The target is a cupin fold metalloprotein of the WbuC family, from Gammaproteobacteria.

Target sequence: MSEPCHRLAVGLQPDTYIPPHRHLCADKAETLLVLQGRIGLLLFAEDGTLEQTRLLEAGGDCLGVDLAPGQFHALVVLQPDSILFECKAGPYRPLIEAEQAAWAPREGEAGGADYLVWMKSHFAS

Starting minibinder: MIQRIVFEIPLEEARKLFKSEESFERARKKLEEGPIVMKMERLGPGKYERYLKFYVEDGKLKILLESPGEIDKEQAPAVASGALLALVLRFN

Predicted structure:
């Protein structure tokens, strides 16, 4: 029995490094909602150039975003105990190579902590 | 053209999602004052804003997804469920 949509609610902390990535498996948008806390969203060009940022806050005017397929993005956690809800087409699967950002540290790679600091710097409060 | 899909849940079932009767009553009282509106933004090619509106009607909590673009009917129920959780957590 196939799953038409994968959905996940996850608790996140400010030191969580979520490497930049994209989703290519489906032709449907990914939906991200901030259920609790504050999360910064960064959108990157394919070459790693930062193009846009958005501040997502629970209880704020903007609950969340829909991301187009193929859009490179990263999330930075700006408040302890933030909760992210995500929904994307199809059943869960690990990222394939083409979905991972070549221009950023991957999970467990050296430089992730510094990259996280750089990404957070775009949301200075 | 504005697209709309409405999801609903009986109020007695919605009440079970709140941590307490007090938190449920705060939400219900706020909803009696008028709809609660939450915004979502489509980013990337074809960007636009869409809305989630919560209101009570006929003993049911209604969740209206209102969008200027096409609504993905396969994903919309999952989006509505996430929105319901967001509403619950706002009052818990």
């Amino acid at each position: 029995m196939s799953e038409p949509c994968h959905r996940l609610a996850v608790g996140l902390q400010p030191d969580t490094y979520i490497p930049p990535h994209r989703h290519l498996c489906a032709d449907k948008a990914e939906t991200l909602l901030v259920l609790q806390g504050r999360i910064g969203l960064l959108l990157f060009a394919e070459d790693g150039t930062l193009e846009q940022t958005r501040l997502l806050e629970a209880g704020g005017d903007c609950l969340g975003v829909d991301l187009a397929p193929g859009q490179f993005h990263a999330l930075v956690v700006l408040q302890p105990d933030s909760i992210l809800f995500e929904c994307k087409a199809g059943p869960y699967r690990p990222l394939i190579e083409a979905e991972q950002a070549a221009w950023a540290p991957r999970e467990g790679e050296a430089g992730g902590a510094d990259y996280l600091v750089w990404m957070k710097s775009h949301f200075a409060s | 053209m504005i697209q709309r899909i409405v999801f609903e849940i009986p109020l007695e079932e919605a009440r079970k999602l709140f941590k307490s009767e007090e938190s449920f009553e705060r939400a219900r009282k706020k909803l009696e004052e008028g709809p609660i509106v939450m915004k979502m933004e489509r980013l990337g090619p074809g960007k636009y804003e869409r809305y989630l509106k919560f209101y009570v009607e006929d003993g049911k909590l209604k969740i209206l997804l209102e969008s200027p673009g096409e609504i993905d009917k396969e994903q919309a129920p999952a989006v509505a469920s996430g929105a319901l959780l967001a509403l619950v957590l706002r009052f818990n």

All structures and binding outcomes here come from computer prediction, not from lab measurement.

## Mutant 1: R50K

Binder Arg50, in the third strand, forms a salt bridge with target Asp66. Does lysine do the job differently?

Prediction: The modelled interaction gets stronger, and this mutant becomes the parent. Lys50 keeps the bridge and also packs against Asp66, while binder Met40 and Arg42 gain contact with target Val65 and Ala68. The slimmer charged group may let the chains sit closer.

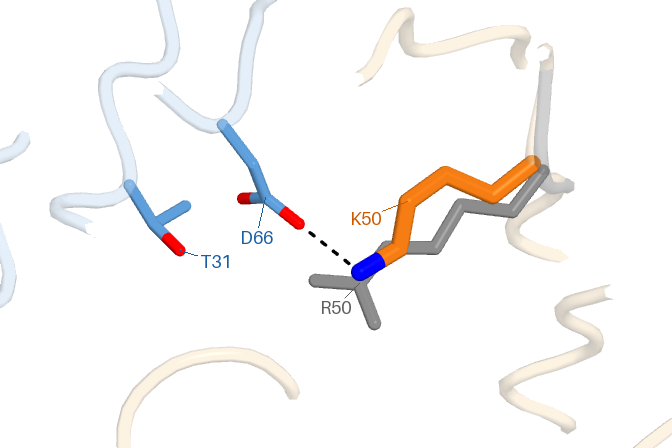
R50K beside target Thr31 and Asp66, with the old side chain gray, the new one orange and target residues blue. In every panel, a dashed line is a polar contact in that particular model; only those that persist from model to model count as bonds in the text.

## Mutant 2: Q75Y and L89T

In the binder's third helix, Gln75 touches target Cys5 and Cys87 and hydrogen-bonds to Ala29's backbone, while Leu89 rests on target Leu35. What do tyrosine and threonine bring?

Prediction: The ranking holds level, so the parent stays. Tyr75 adds contacts with target Thr31 and Lys88, and Thr89 trades packing for a hydrogen bond to Leu35's backbone. Gains and losses may cancel.

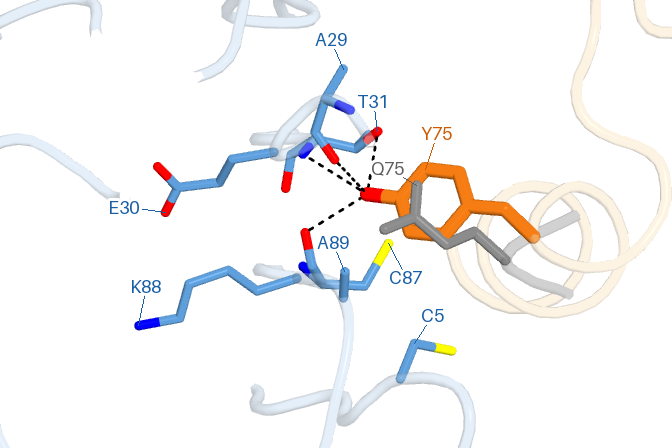
Q75Y among target residues including Cys5, Thr31 and Cys87.

## Mutant 3: V79I

Binder Val79, on the same helix, leans against target Thr31. Does an extra carbon matter?

Prediction: Predicted affinity is essentially unchanged. Isoleucine touches the same threonine and finds no new partner.

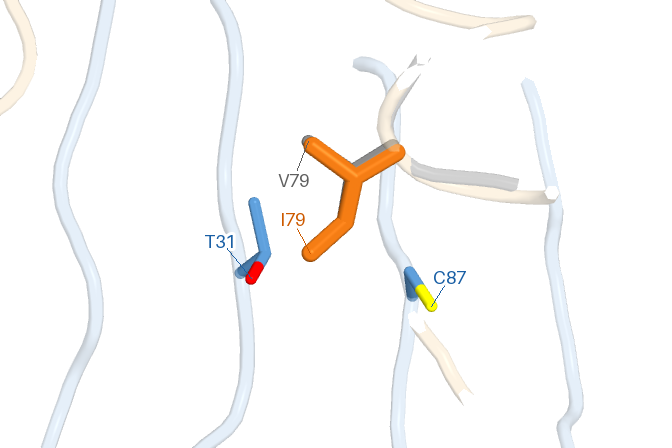
V79I near target Thr31 and Cys87.

## Mutant 4: P45V

Binder Pro45 lies in a loop that only grazes target Ala68. What happens with valine?

Prediction: This mutant ranks alongside the parent. Valine is just as peripheral, and the loop apparently manages without proline's rigidity.

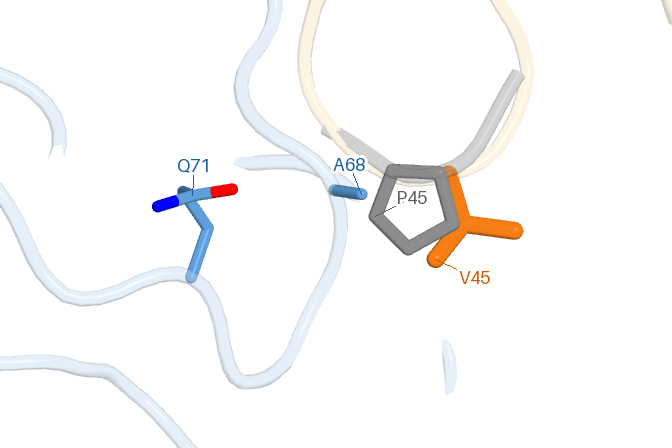
P45V near target Ala68 and Gln71.

## Mutant 5: E74D

Binder loop residue Glu74 touches target Pro4 and pairs with target Lys28. How does a shorter acid fare?

Prediction: The modelled interaction holds steady. Asp74 keeps the salt bridge and loses Pro4, suggesting that contact contributes little.

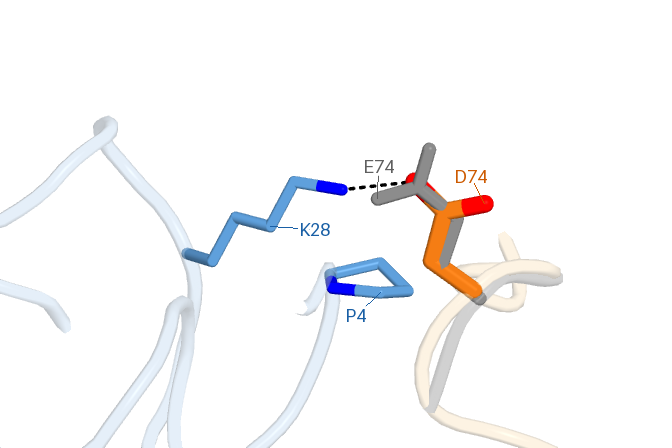
E74D with target Pro4 and Lys28.

## Mutant 6: K39E and P45K

Binder Lys39, in the second strand, makes a backbone hydrogen bond with target Leu63, and Pro45 skims target Ala68. What if both edits alter charge?

Prediction: Predicted affinity falls sharply. Both positions keep their contacts, so these offer no explanation. Glu39 might be repelled by nearby target Asp61, but neither edit is tested alone.

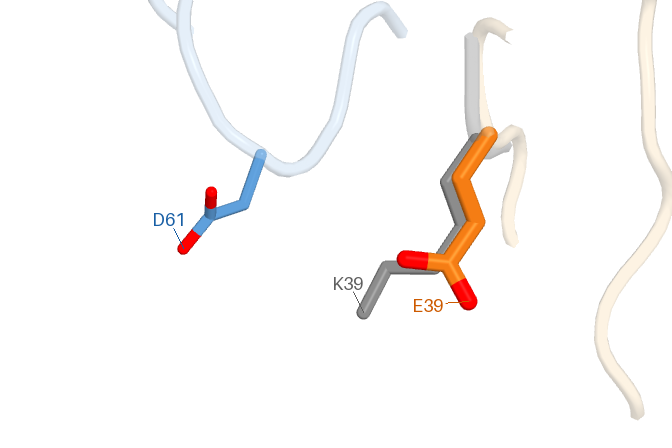
K39E near target Asp61.

## Mutant 7: K50R and A83I

Binder Lys50 packs and pairs with target Asp66, while Ala83 in the third helix hardly reaches target Leu33. How does restoring arginine combine with enlarging the alanine?

Prediction: The mutant ranks far lower. Arg50 keeps only the salt bridge, and Ile83 gains no real contact. Undoing R50K probably costs something, and the branched isoleucine may also disturb the helix's fit.

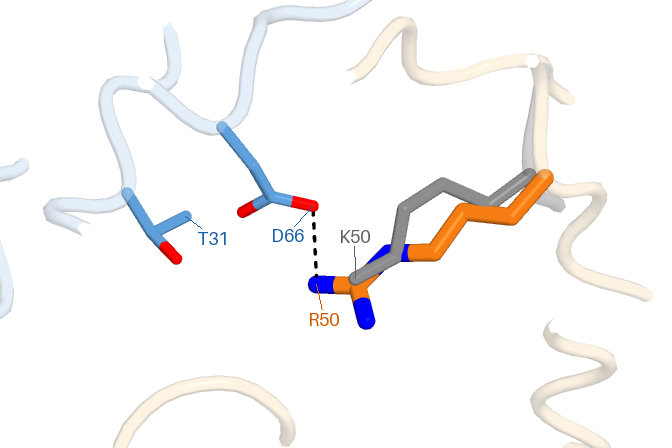
K50R with target Thr31 and Asp66.

## Mutant 8: Q75R

Binder Gln75 contacts target Cys5, Cys87 and the backbone of Ala29. What does a positive charge do here?

Prediction: Predicted affinity hardly moves. Arg75 reaches target Asp66 and hydrogen-bonds to Thr31, but binder Asp72 and Glu74 lose their salt bridges to target Lys28, perhaps offsetting the gain.

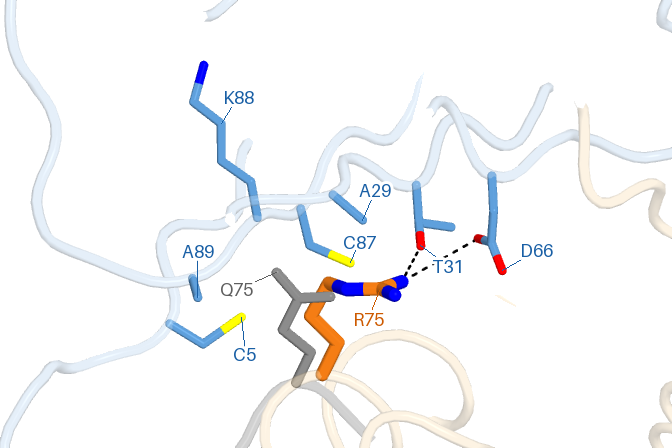
Q75R among target residues including Thr31, Asp66 and Lys88.

## Mutant 9: Q75L and A86D

Binder Gln75 anchors to target Ala29's backbone, and Ala86, further along the helix, touches target Leu63. What if the first turns hydrophobic and the second acidic?

Prediction: It ranks about even, leaving the parent in place. Leu75 loses the hydrogen bond but packs against target Ala29, Cys87, Lys88 and Ala89. Asp86 still meets Leu63, where a charge could cancel any benefit.

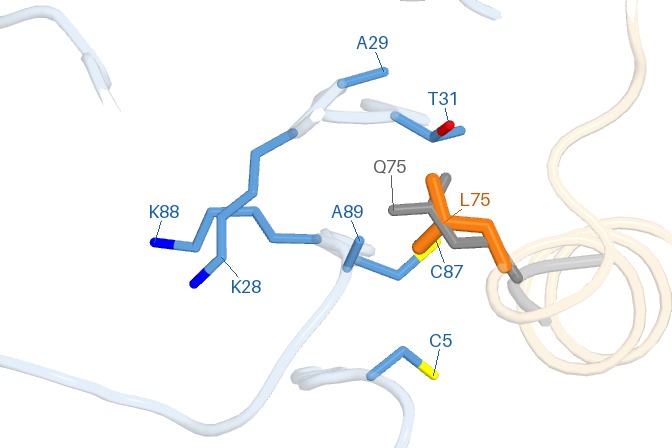
Q75L among target residues including Ala29, Cys87, Lys88 and Ala89.

## Mutant 10: E41R and K50G

Binder Glu41, in the second strand, bridges to target Arg54 and pairs backbones with target Gly64 and Asp66. Binder Lys50 also holds Asp66. What follows from reversing one charge and removing the other?

Prediction: The modelled interaction gets much weaker. The backbone bonds survive, but Arg41 faces another arginine and Gly50 makes no lasting contact. Losing both salt bridges is the likely cause, though their shares are unknown.

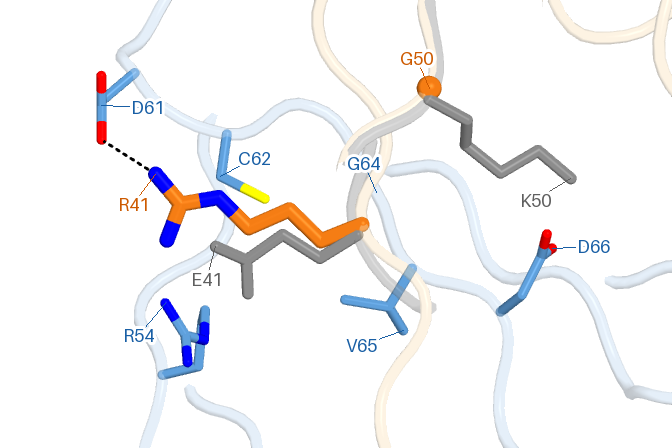
E41R and K50G around target Arg54 and Asp66.

## Mutant 11: M40D and L85F

Binder Met40, in the second strand, nestles against target Leu33, Gly64 and Val65, and helix residue Leu85 touches target Leu35. How do an acid and an aromatic ring compare?

Prediction: Predicted affinity drops steeply. Asp40 hydrogen-bonds to Val65's backbone but loses Leu33 and sits near target Asp66, a like charge. Phe85 scarcely meets Leu35. Poorer hydrophobic packing at either site could contribute.

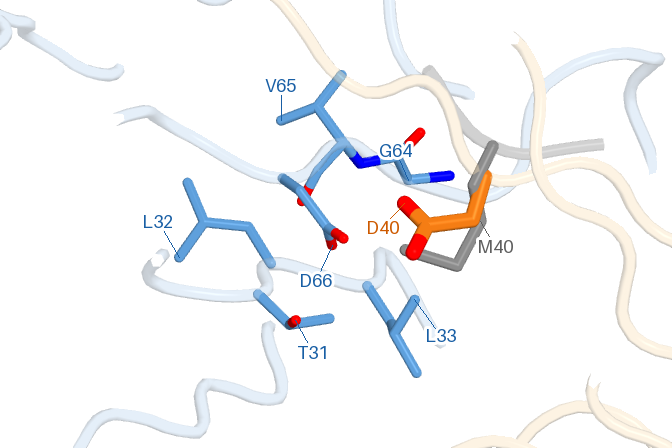
M40D near target Leu33, Val65 and Asp66.

## Mutant 12: G82F and L85I

Binder Gly82, in the third helix, lies just within reach of target Leu33, Leu35 and Phe85, and binder Leu85 packs on Leu35. What does shifting bulk along the helix achieve?

Prediction: The rank stays about the same. Phe82 packs against target Leu35 and Phe85, but Ile85 loses steady contact, as does binder Val79 with target Thr31. Packing seems to move rather than grow.

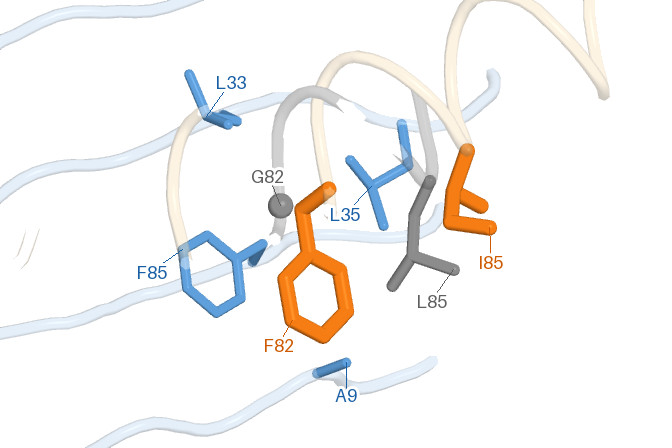
G82F and L85I facing target Leu33, Leu35 and Phe85.

## Mutant 13: K39P and Q75L

Binder Lys39 bonds to target Leu63 through its backbone, and Gln75 sits by target Cys5, Ala29 and Cys87. How does proline combine with leucine?

Prediction: Predicted affinity rises, and this mutant is the new parent. Pro39 keeps the backbone bond and touches target Asp61, Leu75 packs against target Lys88 and Ala89, and binder Ser81 gains a hydrogen bond to target Arg7. Proline may stiffen the strand, but Q75L has never been tried alone, so the credit cannot be divided.

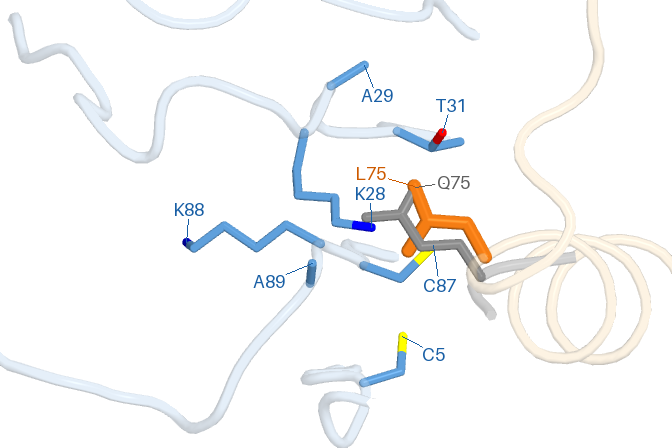
Q75L near target residues including Cys87, Lys88 and Ala89.

## Mutant 14: R42L and G44A

Binder Arg42 lies against target Asp66, and loop residue Gly44 brushes target Ala68. What do two hydrophobic replacements do?

Prediction: The mutant ranks lower. Leu42 still touches Asp66, but Ala44 has no steady partner and binder Leu43 loses target Leu67. Leucine may suit the acidic neighbor less well, or the loop may need glycine's flexibility.

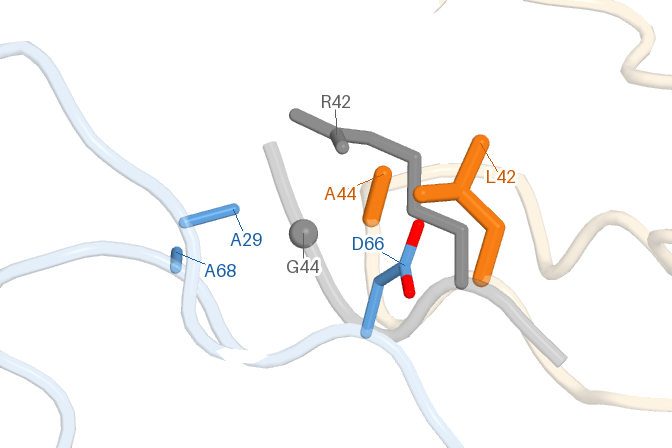
R42L and G44A near target Asp66 and Ala68.

## Mutant 15: P39W and G44W

Binder Pro39 meets target Asp61 and Leu63, while Gly44 is only just in range of target Ala68. What happens with a tryptophan at each end of the strand?

Prediction: The modelled interaction weakens greatly. Trp39 adds target Cys62 and Trp44 covers target Leu67, Ala68 and Pro69, yet binder Met40, Leu43 and Lys50 each lose a packing contact. Bulk at the ends may pry the middle loose.

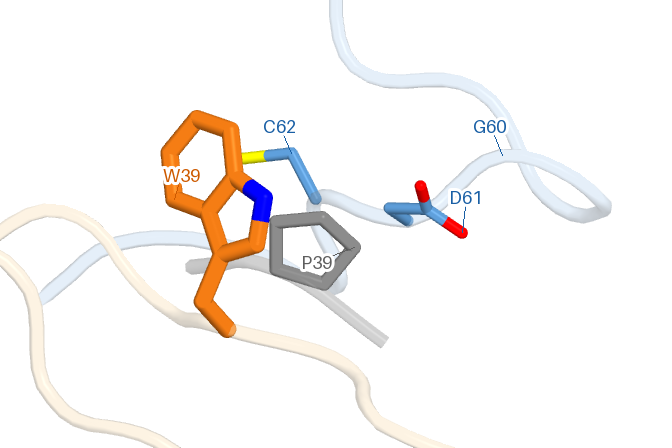
P39W beside target Gly60, Asp61 and Cys62.

## Mutant 16: M40E

Binder Met40 packs against target Leu33, Gly64 and Val65. Can glutamate, of similar length, stand in?

Prediction: It ranks far lower, and no reliable binding arrangement emerges, so new contacts cannot be read. Burying a charge against hydrophobic residues is probably costly, which also fits the M40D mutant.

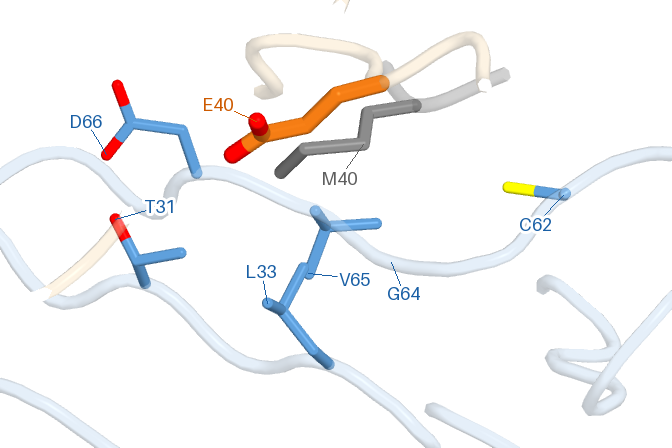
M40E near target Leu33, Val65 and Asp66.

## Mutant 17: A78G and V79I

In the binder's third helix, Ala78 touches target Cys87 and Val79 touches target Thr31. What if one shrinks and the other grows?

Prediction: There is no appreciable change in predicted affinity, and the parent stays. Gly78 only skims the surface, while Ile79 keeps Thr31. Since V79I alone was neutral, the alanine's methyl group looks dispensable.

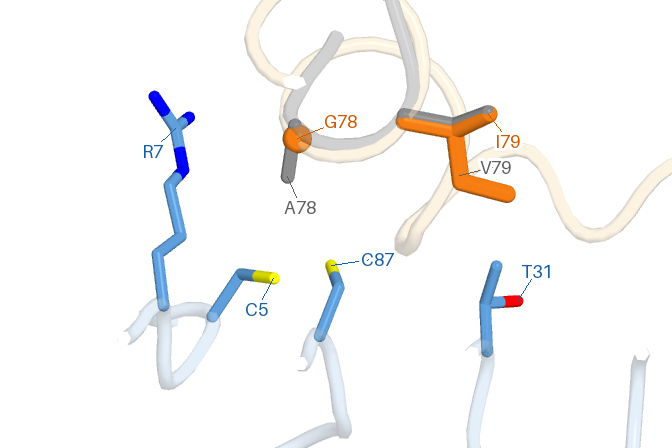
A78G and V79I near target Cys5, Arg7, Thr31 and Cys87.

## What the target wants

The best design is mutant 13, carrying K39P, R50K and Q75L. It ranks far higher than the start, with a confidently predicted interface.

Final sequence: MIQRIVFEIPLEEARKLFKSEESFERARKKLEEGPIVMPMERLGPGKYEKYLKFYVEDGKLKILLESPGEIDKELAPAVASGALLALVLRFN

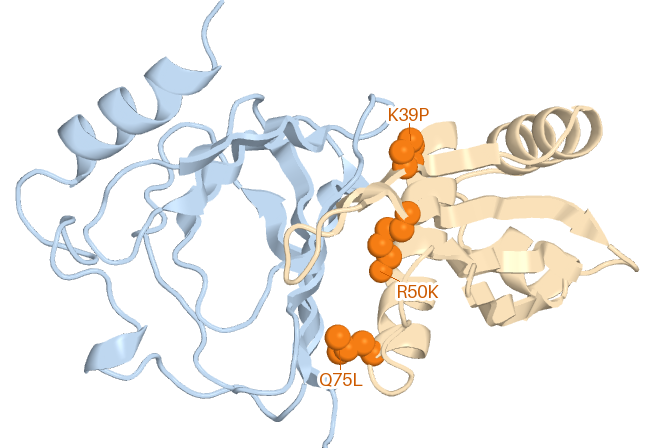
The final complex, with the target pale blue, the binder pale orange and side chains that differ from the start as orange spheres.

The predictions favor a binder whose residues 39 to 43 pair backbones with target Leu63, Gly64 and Asp66. Binder position 40 wants a hydrophobic side chain such as methionine against target Leu33 and Val65, and binder Leu43, never edited, extends that packing. Complementary charges flank it: binder Glu41 for target Arg54, and lysine rather than arginine at binder position 50 for target Asp66.

The binder's third helix supplies a more forgiving second surface, with Val79 on target Thr31 and Leu85 and Leu89 on target Leu35. Its position 75 accepts varied side chains, and leucine there is favored together with Pro39.

Above all, the predictions argue against an acid at binder position 40. They also disfavor the paired edits that remove both flanking salt bridges, replace Gly44 along with a strand residue, combine Glu39 with Lys45, or combine Arg50 with Ile83. Extra contacts at the edges are no guarantee of higher predicted affinity, especially when the central strand loses packing.